# Recognizing a Corallibacter DUF4833 protein with a minibinder

A surface that mixes hydrocarbon with polar and charged groups makes competing demands on a binder. Nonpolar side chains reward burial, while polar groups give up their water at a cost unless they receive new hydrogen bonds. The site considered here, on a DUF4833 domain-containing protein from Corallibacter, poses this problem to a 68-residue minibinder that meets it with an N-terminal loop and two helices. All interfaces described are computer models, and the effects on binding are predicted from them, not measured.

The target sequence, which may be one domain of the protein: MRIYFYNFRFKACFLFVVFVFGYGFCQTDYPTPPITTTTLFYIQHSNNYNTYMYDARMQDGAILPENPVEAYRIVYTEGGIKKPLTEIQKRLAYGIRYTKLTTNFYELELAAQKQTPLFLVLDDSGTPKVYTTINKRKMFINNMFIQLKNKNPLLGFEVRYIRFEGTDYYTGATTKEVLLIEN

The starting binder: MDYEVLSPEQDAELAAEAQRELAEAEAERERRGGRKDAESIRVEDEIEELEFILANYNLDVLHRRSAQ

Predicted complex (target, then binder):
């Protein structure tokens, strides 16, 4: 039982209590990808571990204006190797369009989520970061988790929600926001 | 630009290509009959990624309808 202090303990150690104490949720199922100082955020999905990475391209302490973001995937079913996006992946889901607003400040558009603009900036230490506004909360994002519905042979897959994790823009507090997908 | 802006018709053609790739991968999974070798694992991985891409495309279509 690794999550001992998170669970309510019963006085008796019955077999049922052991199952409850030891049961972790989806957080323990997903690998954390390698994070560097240029990592902006990553995207993961409920249907597999493959991870889509977004890195800032930096030169001499500045964001490169001609191609400010590198997007690629980590394929865990192949031992965690890095692969480029395919054209289908890029154009239908994970590609980034960008508009330079000024030096070191870009608006980003993710192909799969055009209605949620992302903003690429440098923080006070010169570290690149991305912020957005979800449910009226302005936040820097570290990752997105896309929850799909269970596969249904009649209906196919649907996106249920997108969970954004990161920090509050103003306070730096750990922040989580869930964007529900409505028809 | 990381990608070109496409028309809805061009996006639909890419989605149809993804659908054909999915059907082909599903047929290959059936031919492999539950084998656990490395190639069968790659086929299953391809199926899962294509299923998400198509789910995401369906979401994008819904967003276009709600913007009307």
């Amino acid at each position: 039982m690794r999550i001992y202090f998170y669970n309510f303990r019963f006085k008796a150690c019955f077999l049922f209590v052991v199952f409850v104490f030891g049961y972790g949720f989806c957080q323990t199922d997903y690998p954390t990808p390698p994070i560097t100082t240029t990592t902006l955020f990553y995207i993961q999905h409920s249907n597999n571990y493959n991870t889509y990475m977004y890195d800032a391209r930096m030169q001499d302490g500045a964001i490169l204006p001609e191609n400010p973001v590198e997007a690629y995937r980590i394929v865990y079913t192949e031992g965690g190797i890095k692969k480029p996006l395919t054209e289908i992946q890029k154009r239908l889901a994970y590609g980034i369009r960008y508009t330079k607003l000024t030096t070191n400040f870009y608006e980003l558009e993710l192909a799969a989520q055009k209605q949620t603009p992302l903003f690429l900036v440098l923080d006070d230490s010169g570290t690149p970061k991305v912020y957005t506004t979800i449910n009226k909360r302005k936040m820097f994002i570290n990752n997105m988790f896309i929850q799909l519905k269970n596969k249904n042979p009649l209906l196919g897959f649907e996106v249920r929600y997108i969970r954004f994790e990161g920090t509050d823009y103003y306070t730096g507090a750990t922040t989580k926001e869930v964007l529900l997908i409505e028809n | 630009m990381d990608y070109e802006v496409l028309s809805p018709e061009q996006d639909a053609e890419l989605a149809a290509e993804a659908q054909r790739e999915l059907a082909e991968a599903e047929a290959e999974r059936e031919r492999r009959g539950g084998r656990k070798d490395a190639e069968s694992i790659r086929v299953e991985d391809e199926i899962e990624e294509l299923e998400f891409i198509l789910a995401n495309y369906n979401l994008d279509v819904l967003h276009r309808r709600s913007a009307q």

Each trial mutates the current lead, initially the starting binder, and is compared with it.

## The N-terminal loop and the start of helix 2

Trial 1 makes I41L in the binder's second helix, and the prediction is essentially unchanged. Ile41 rests against target Thr77, whereas leucine only grazes it. Loosening this contact appears to cost little, and the starting binder remains the current lead.

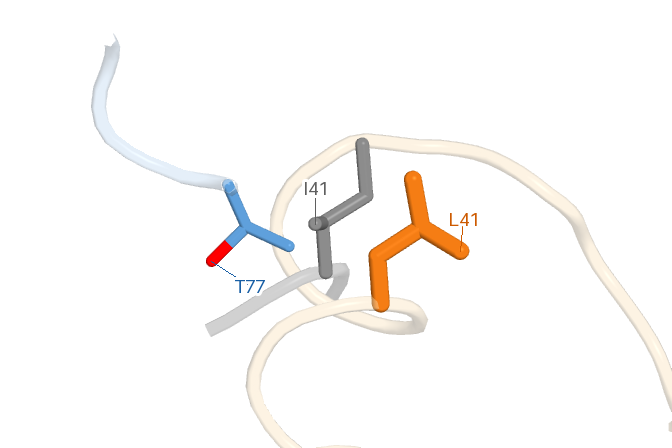
The I41L mutation, with the old side chain in gray, the new one in orange and target Thr77 in blue. Only one of the repeated predictions is pictured each time, with dashes for its possible hydrogen bonds; some don't hold up in repeat predictions, and the text doesn't count them.

In trial 2, the loop mutation E4Y comes out about level. Binder Glu4 hydrogen-bonds to target Arg91 through its backbone, while tyrosine only brushes that residue. Binder Asp11 gains a salt bridge to Arg91, which may help offset the loss.

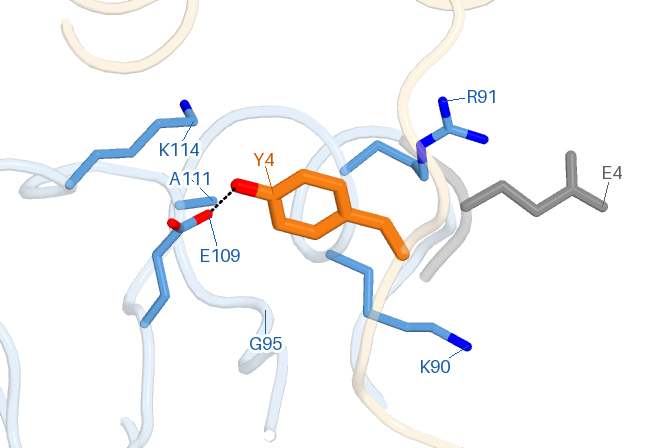
E4Y, with target residues including Lys90, Arg91 and Glu109.

D2W, in trial 3, leaves the design about as likely to bind, by the model. Binder Asp2 hydrogen-bonds to the backbone of target Ile96. Tryptophan gives this up and lies against target Lys90, Gly95 and Tyr98, apparently an even trade of polar bonding for surface contact.

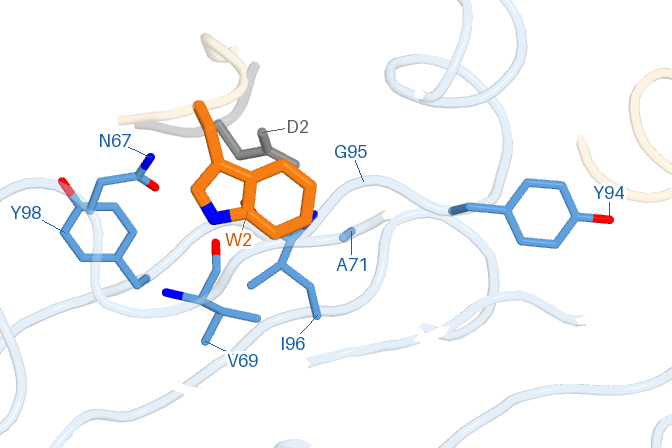
D2W near target Gly95, Ile96 and Tyr98.

Trial 4 shortens a loop side chain with E4D, and the prediction hardly moves. The backbone hydrogen bond to target Arg91 persists, as is reasonable for an interaction that does not use the binder's side chain.

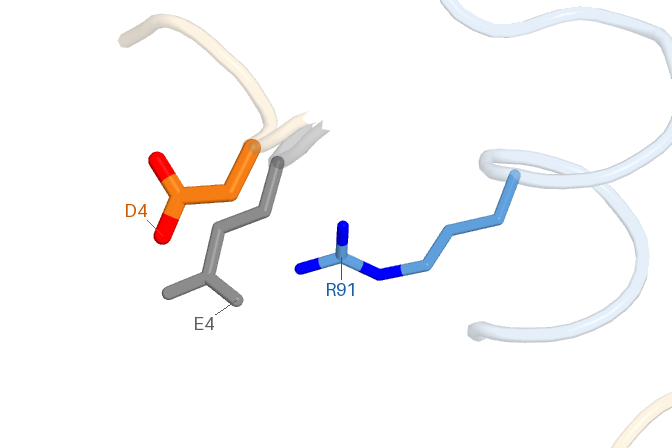
E4D beside target Arg91.

With E49Q in helix 2, trial 5 ranks alongside the current lead in the prediction. Binder Glu49 forms a salt bridge with target Arg73 and hydrogen bonds with target Asn50, Tyr52 and Gln89. The neutral amide keeps only the bond to Gln89. The network may be worth less than it looks, since a carboxylate is costly to remove from water.

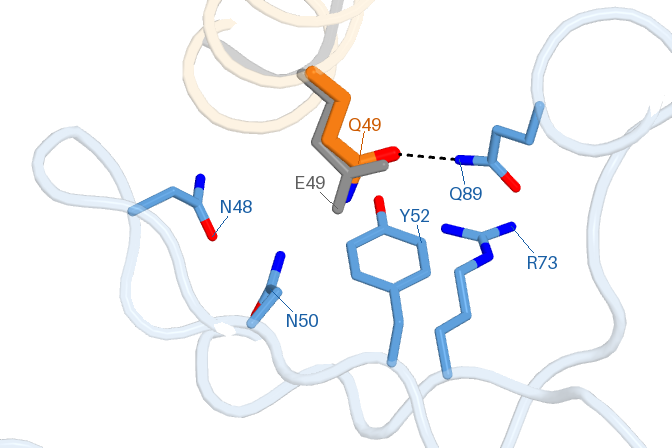
E49Q among target Asn50, Tyr52, Arg73 and Gln89.

## The helical faces

Trial 6 introduces I53T in helix 2 and comes out far ahead in the prediction. Binder Ile53 contacts Ile88, Gln89 and Leu92 on a target helix. Threonine keeps Ile88 and touches target Tyr94, while binder Leu14 reaches Ile88 and binder Asp45 and Phe52 engage target Asn48. A smaller, more polar side chain that is still branched may let both helices settle more favorably. This variant becomes the current lead, and Thr53 is carried forward.

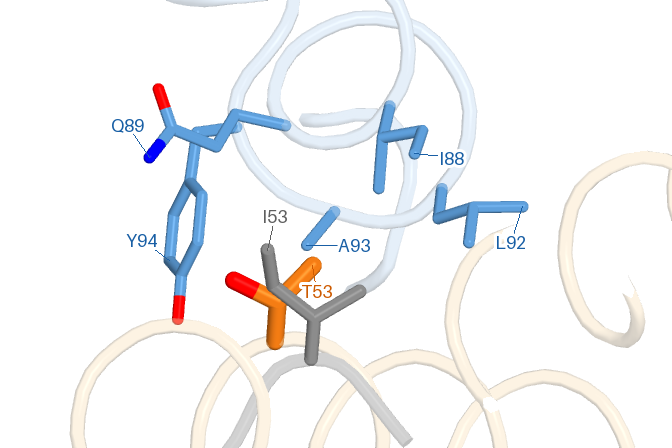
I53T with target Ile88, Gln89, Leu92 and Tyr94.

In trial 7, D45E makes the design less likely to bind, by the model. Binder Asp45 hydrogen-bonds to Asn48, Asn50 and Thr77 in the target's loops. Glutamate loses the bond to Asn48, and the binder's N-terminus loses backbone bonds to target Ile96 and Tyr98. Since the charge is the same, the extra length is the likely difficulty.

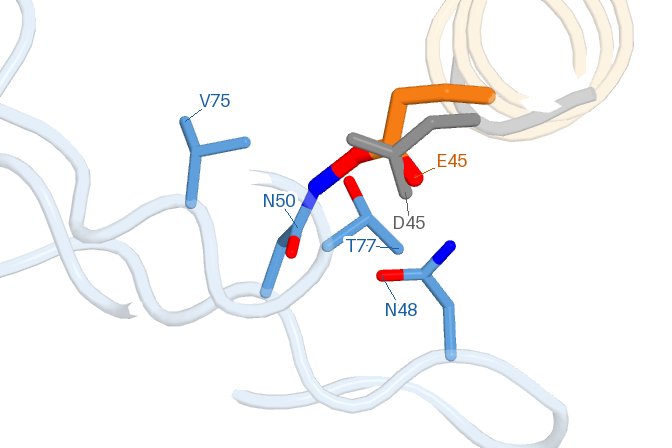
D45E beside target Asn48, Asn50 and Thr77.

Trial 8 places A15W in helix 1, with no appreciable predicted effect. Alanine and tryptophan alike make only glancing contact with target Leu92, so the large ring seems to find little to cover.

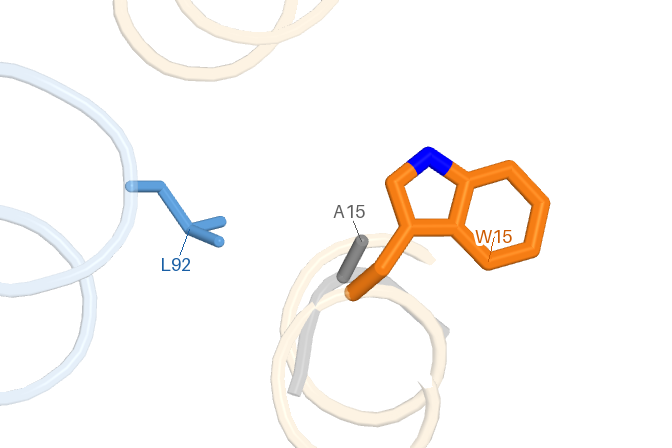
A15W near target Leu92.

E48H, the helix 2 mutation of trial 9, finishes roughly even in the model. Binder Glu48 hydrogen-bonds to target Asn48 and, through its backbone, to target Asn47. Histidine stays against Asn48 without either bond, suggesting that they add little net stability.

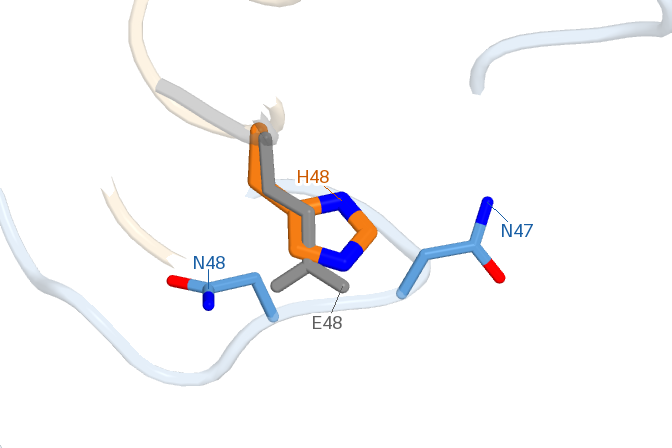
E48H with target Asn47 and Asn48.

Trial 10 tests A55L, farther along helix 2, and it falls far behind in the prediction. Binder Ala55 sits against Phe157 and Glu158 of a target loop. Leucine retains these neighbors and adds target Leu148 and Val159. More contact need not mean a better fit: the larger group probably crowds a place where helix and loop approach closely.

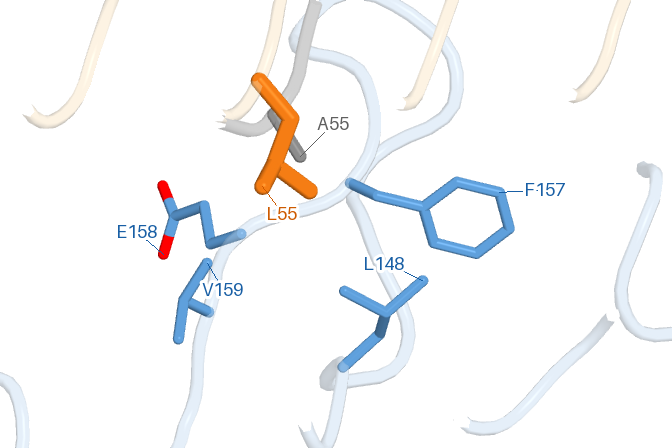
A55L among target Leu148, Phe157, Glu158 and Val159.

For E48L in trial 11, the model sees little difference from the current lead. Like histidine, leucine touches target Asn48 but lacks the hydrogen bonds of binder Glu48. The position appears to accept acidic, aromatic and aliphatic groups.

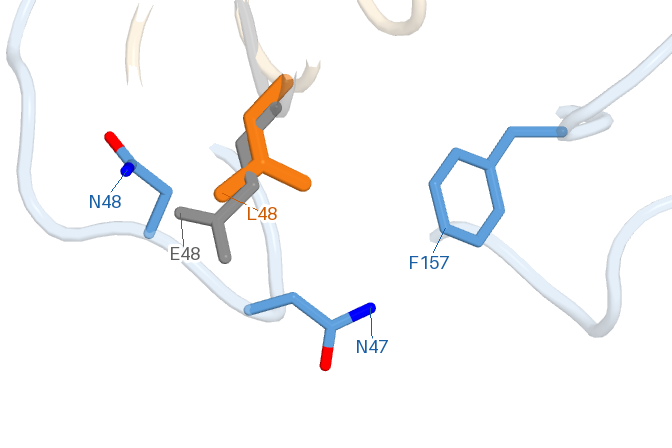
E48L with target Asn47, Asn48 and Phe157.

## The loop and the far end of helix 2

Trial 12 returns to the binder's loop with E4M, and predicted binding stays about the same. Methionine lacks the backbone bond of Glu4 to target Arg91 and merely skims that residue. Together with tyrosine and aspartate, it suggests that neither the bond nor the charge is essential.

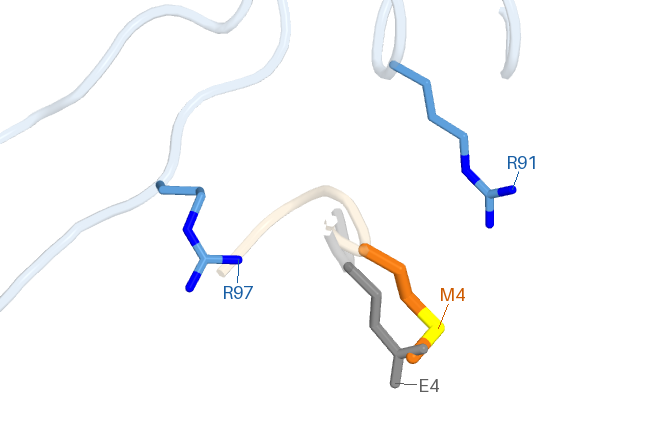
E4M near target Arg91 and Arg97.

In trial 13, L59Y is on a par with the current lead in the prediction. Binder Leu59 covers the nonpolar target residues Val159 and Ile181. Tyrosine keeps both and extends to target Gln113 and Ile162. There seems to be room for a ring here, but no clear reward, and leucine stays.

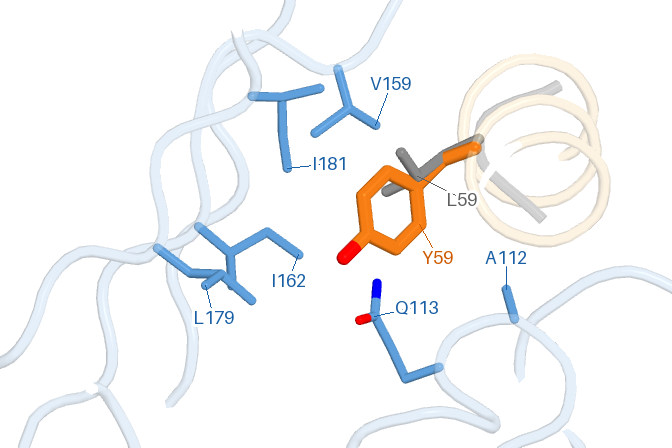
L59Y among target Gln113, Val159, Ile162 and Ile181.

Trial 14 makes A55F, which the model finds far less likely to bind. Phenylalanine keeps alanine's contacts with target Phe157 and Glu158 and adds Val159. Elsewhere, binder Leu14 parts from target Leu92, and binder Glu26 loses its salt bridge to target Lys151. As with leucine, bulk at position 55 plausibly disturbs how the binder sits.

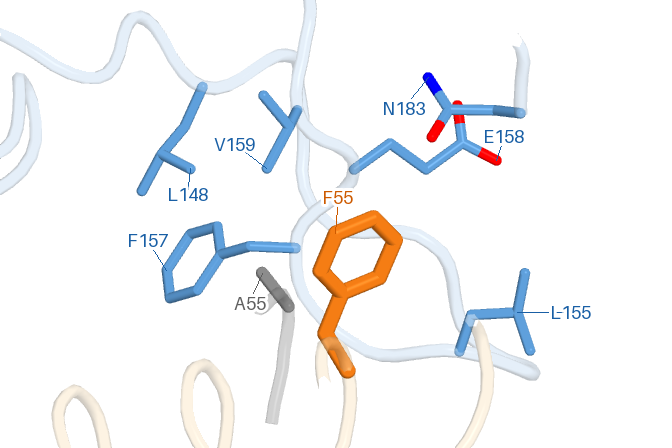
A55F beside target residues including Phe157, Glu158 and Val159.

## The center of helix 2 and the face of helix 1

E49H, in trial 15, comes out behind in the prediction. Histidine preserves the hydrogen bonds of binder Glu49 to target Asn50 and Tyr52 but loses the salt bridge to Arg73. Nearby, binder Asp45 loses its bond to target Asn48. Charge alone is an unlikely explanation, because glutamine is tolerated here, albeit in the starting binder. The rigid ring may fit this polar cluster less well than a flexible chain.

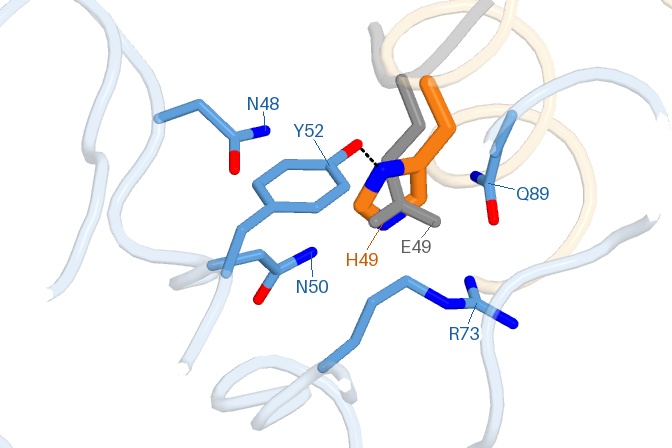
E49H among target Asn48, Asn50, Tyr52 and Arg73.

Trial 16 introduces F52Q, and the design is more likely to bind, by the model. Binder Phe52 lies against target His45, Asn48, Tyr52 and Tyr94, all of which carry polar groups that a phenyl ring serves poorly. Glutamine keeps contact with His45 and hydrogen-bonds to target Asn47, Asn48 and Tyr52, with a backbone bond to Tyr94 as well. Satisfying these groups probably outweighs the loss of the ring. Gln52 joins Thr53 in the current lead.

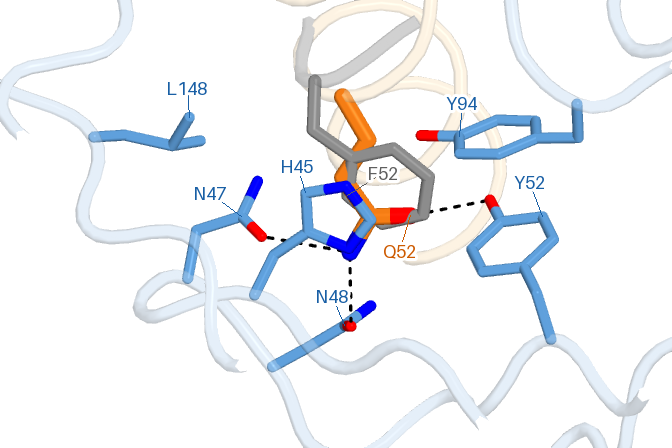
F52Q with target His45, Asn47, Asn48, Tyr52 and Tyr94.

In trial 17, A18F in helix 1 puts the design behind in the prediction. Both alanine and phenylalanine touch target Ile88, but with the ring present, binder Thr53 loses its own contact there. The larger side chain may hold the neighboring helix away from their shared partner, and Ala18 is retained.

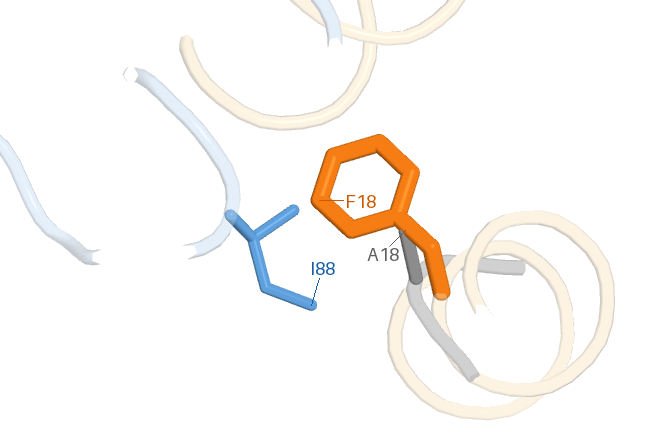
A18F beside target Ile88.

## The interface as a whole

The best design of the series carries I53T/F52Q. It comes out far ahead of the starting binder in the prediction, and its interface is modelled with confidence.

Its sequence: MDYEVLSPEQDAELAAEAQRELAEAEAERERRGGRKDAESIRVEDEIEELEQTLANYNLDVLHRRSAQ

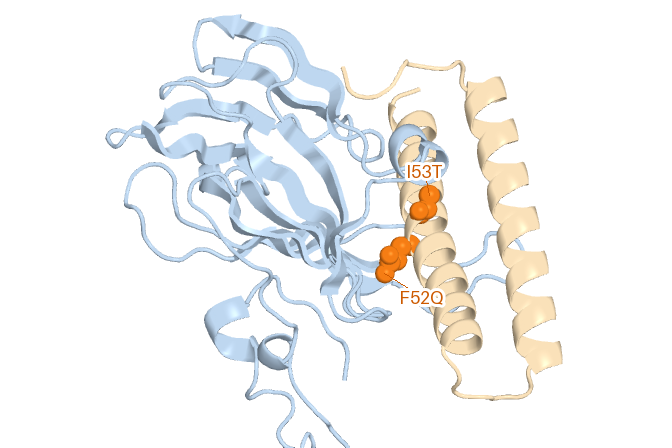
The final complex, with the target in pale blue, the binder in pale orange and the I53T/F52Q side chains as orange spheres.

The predictions favor compact side chains and well-matched polar groups along helix 2. Binder position 53 does better with threonine than isoleucine beside target Ile88 and Leu92. Position 52 does better with an amide that can hydrogen-bond to the target's asparagines and tyrosines. Position 45 prefers aspartate to the longer glutamate, and position 49 accepts glutamate or glutamine more readily than histidine.

Around this center, binder Leu59 covers target Val159 and Ile181, and tyrosine serves about equally well. Binder Tyr3, Leu14, Asn56 and Asp60 also contribute modelled contacts, though no mutation tests their importance. Positions 2, 4, 15, 41 and 48 are largely indifferent to the replacements tried.

What the predictions most clearly disfavor is bulk where an alanine already meets the target. They favor keeping position 18 small against target Ile88 and, above all, position 55 small against target Phe157 and Glu158.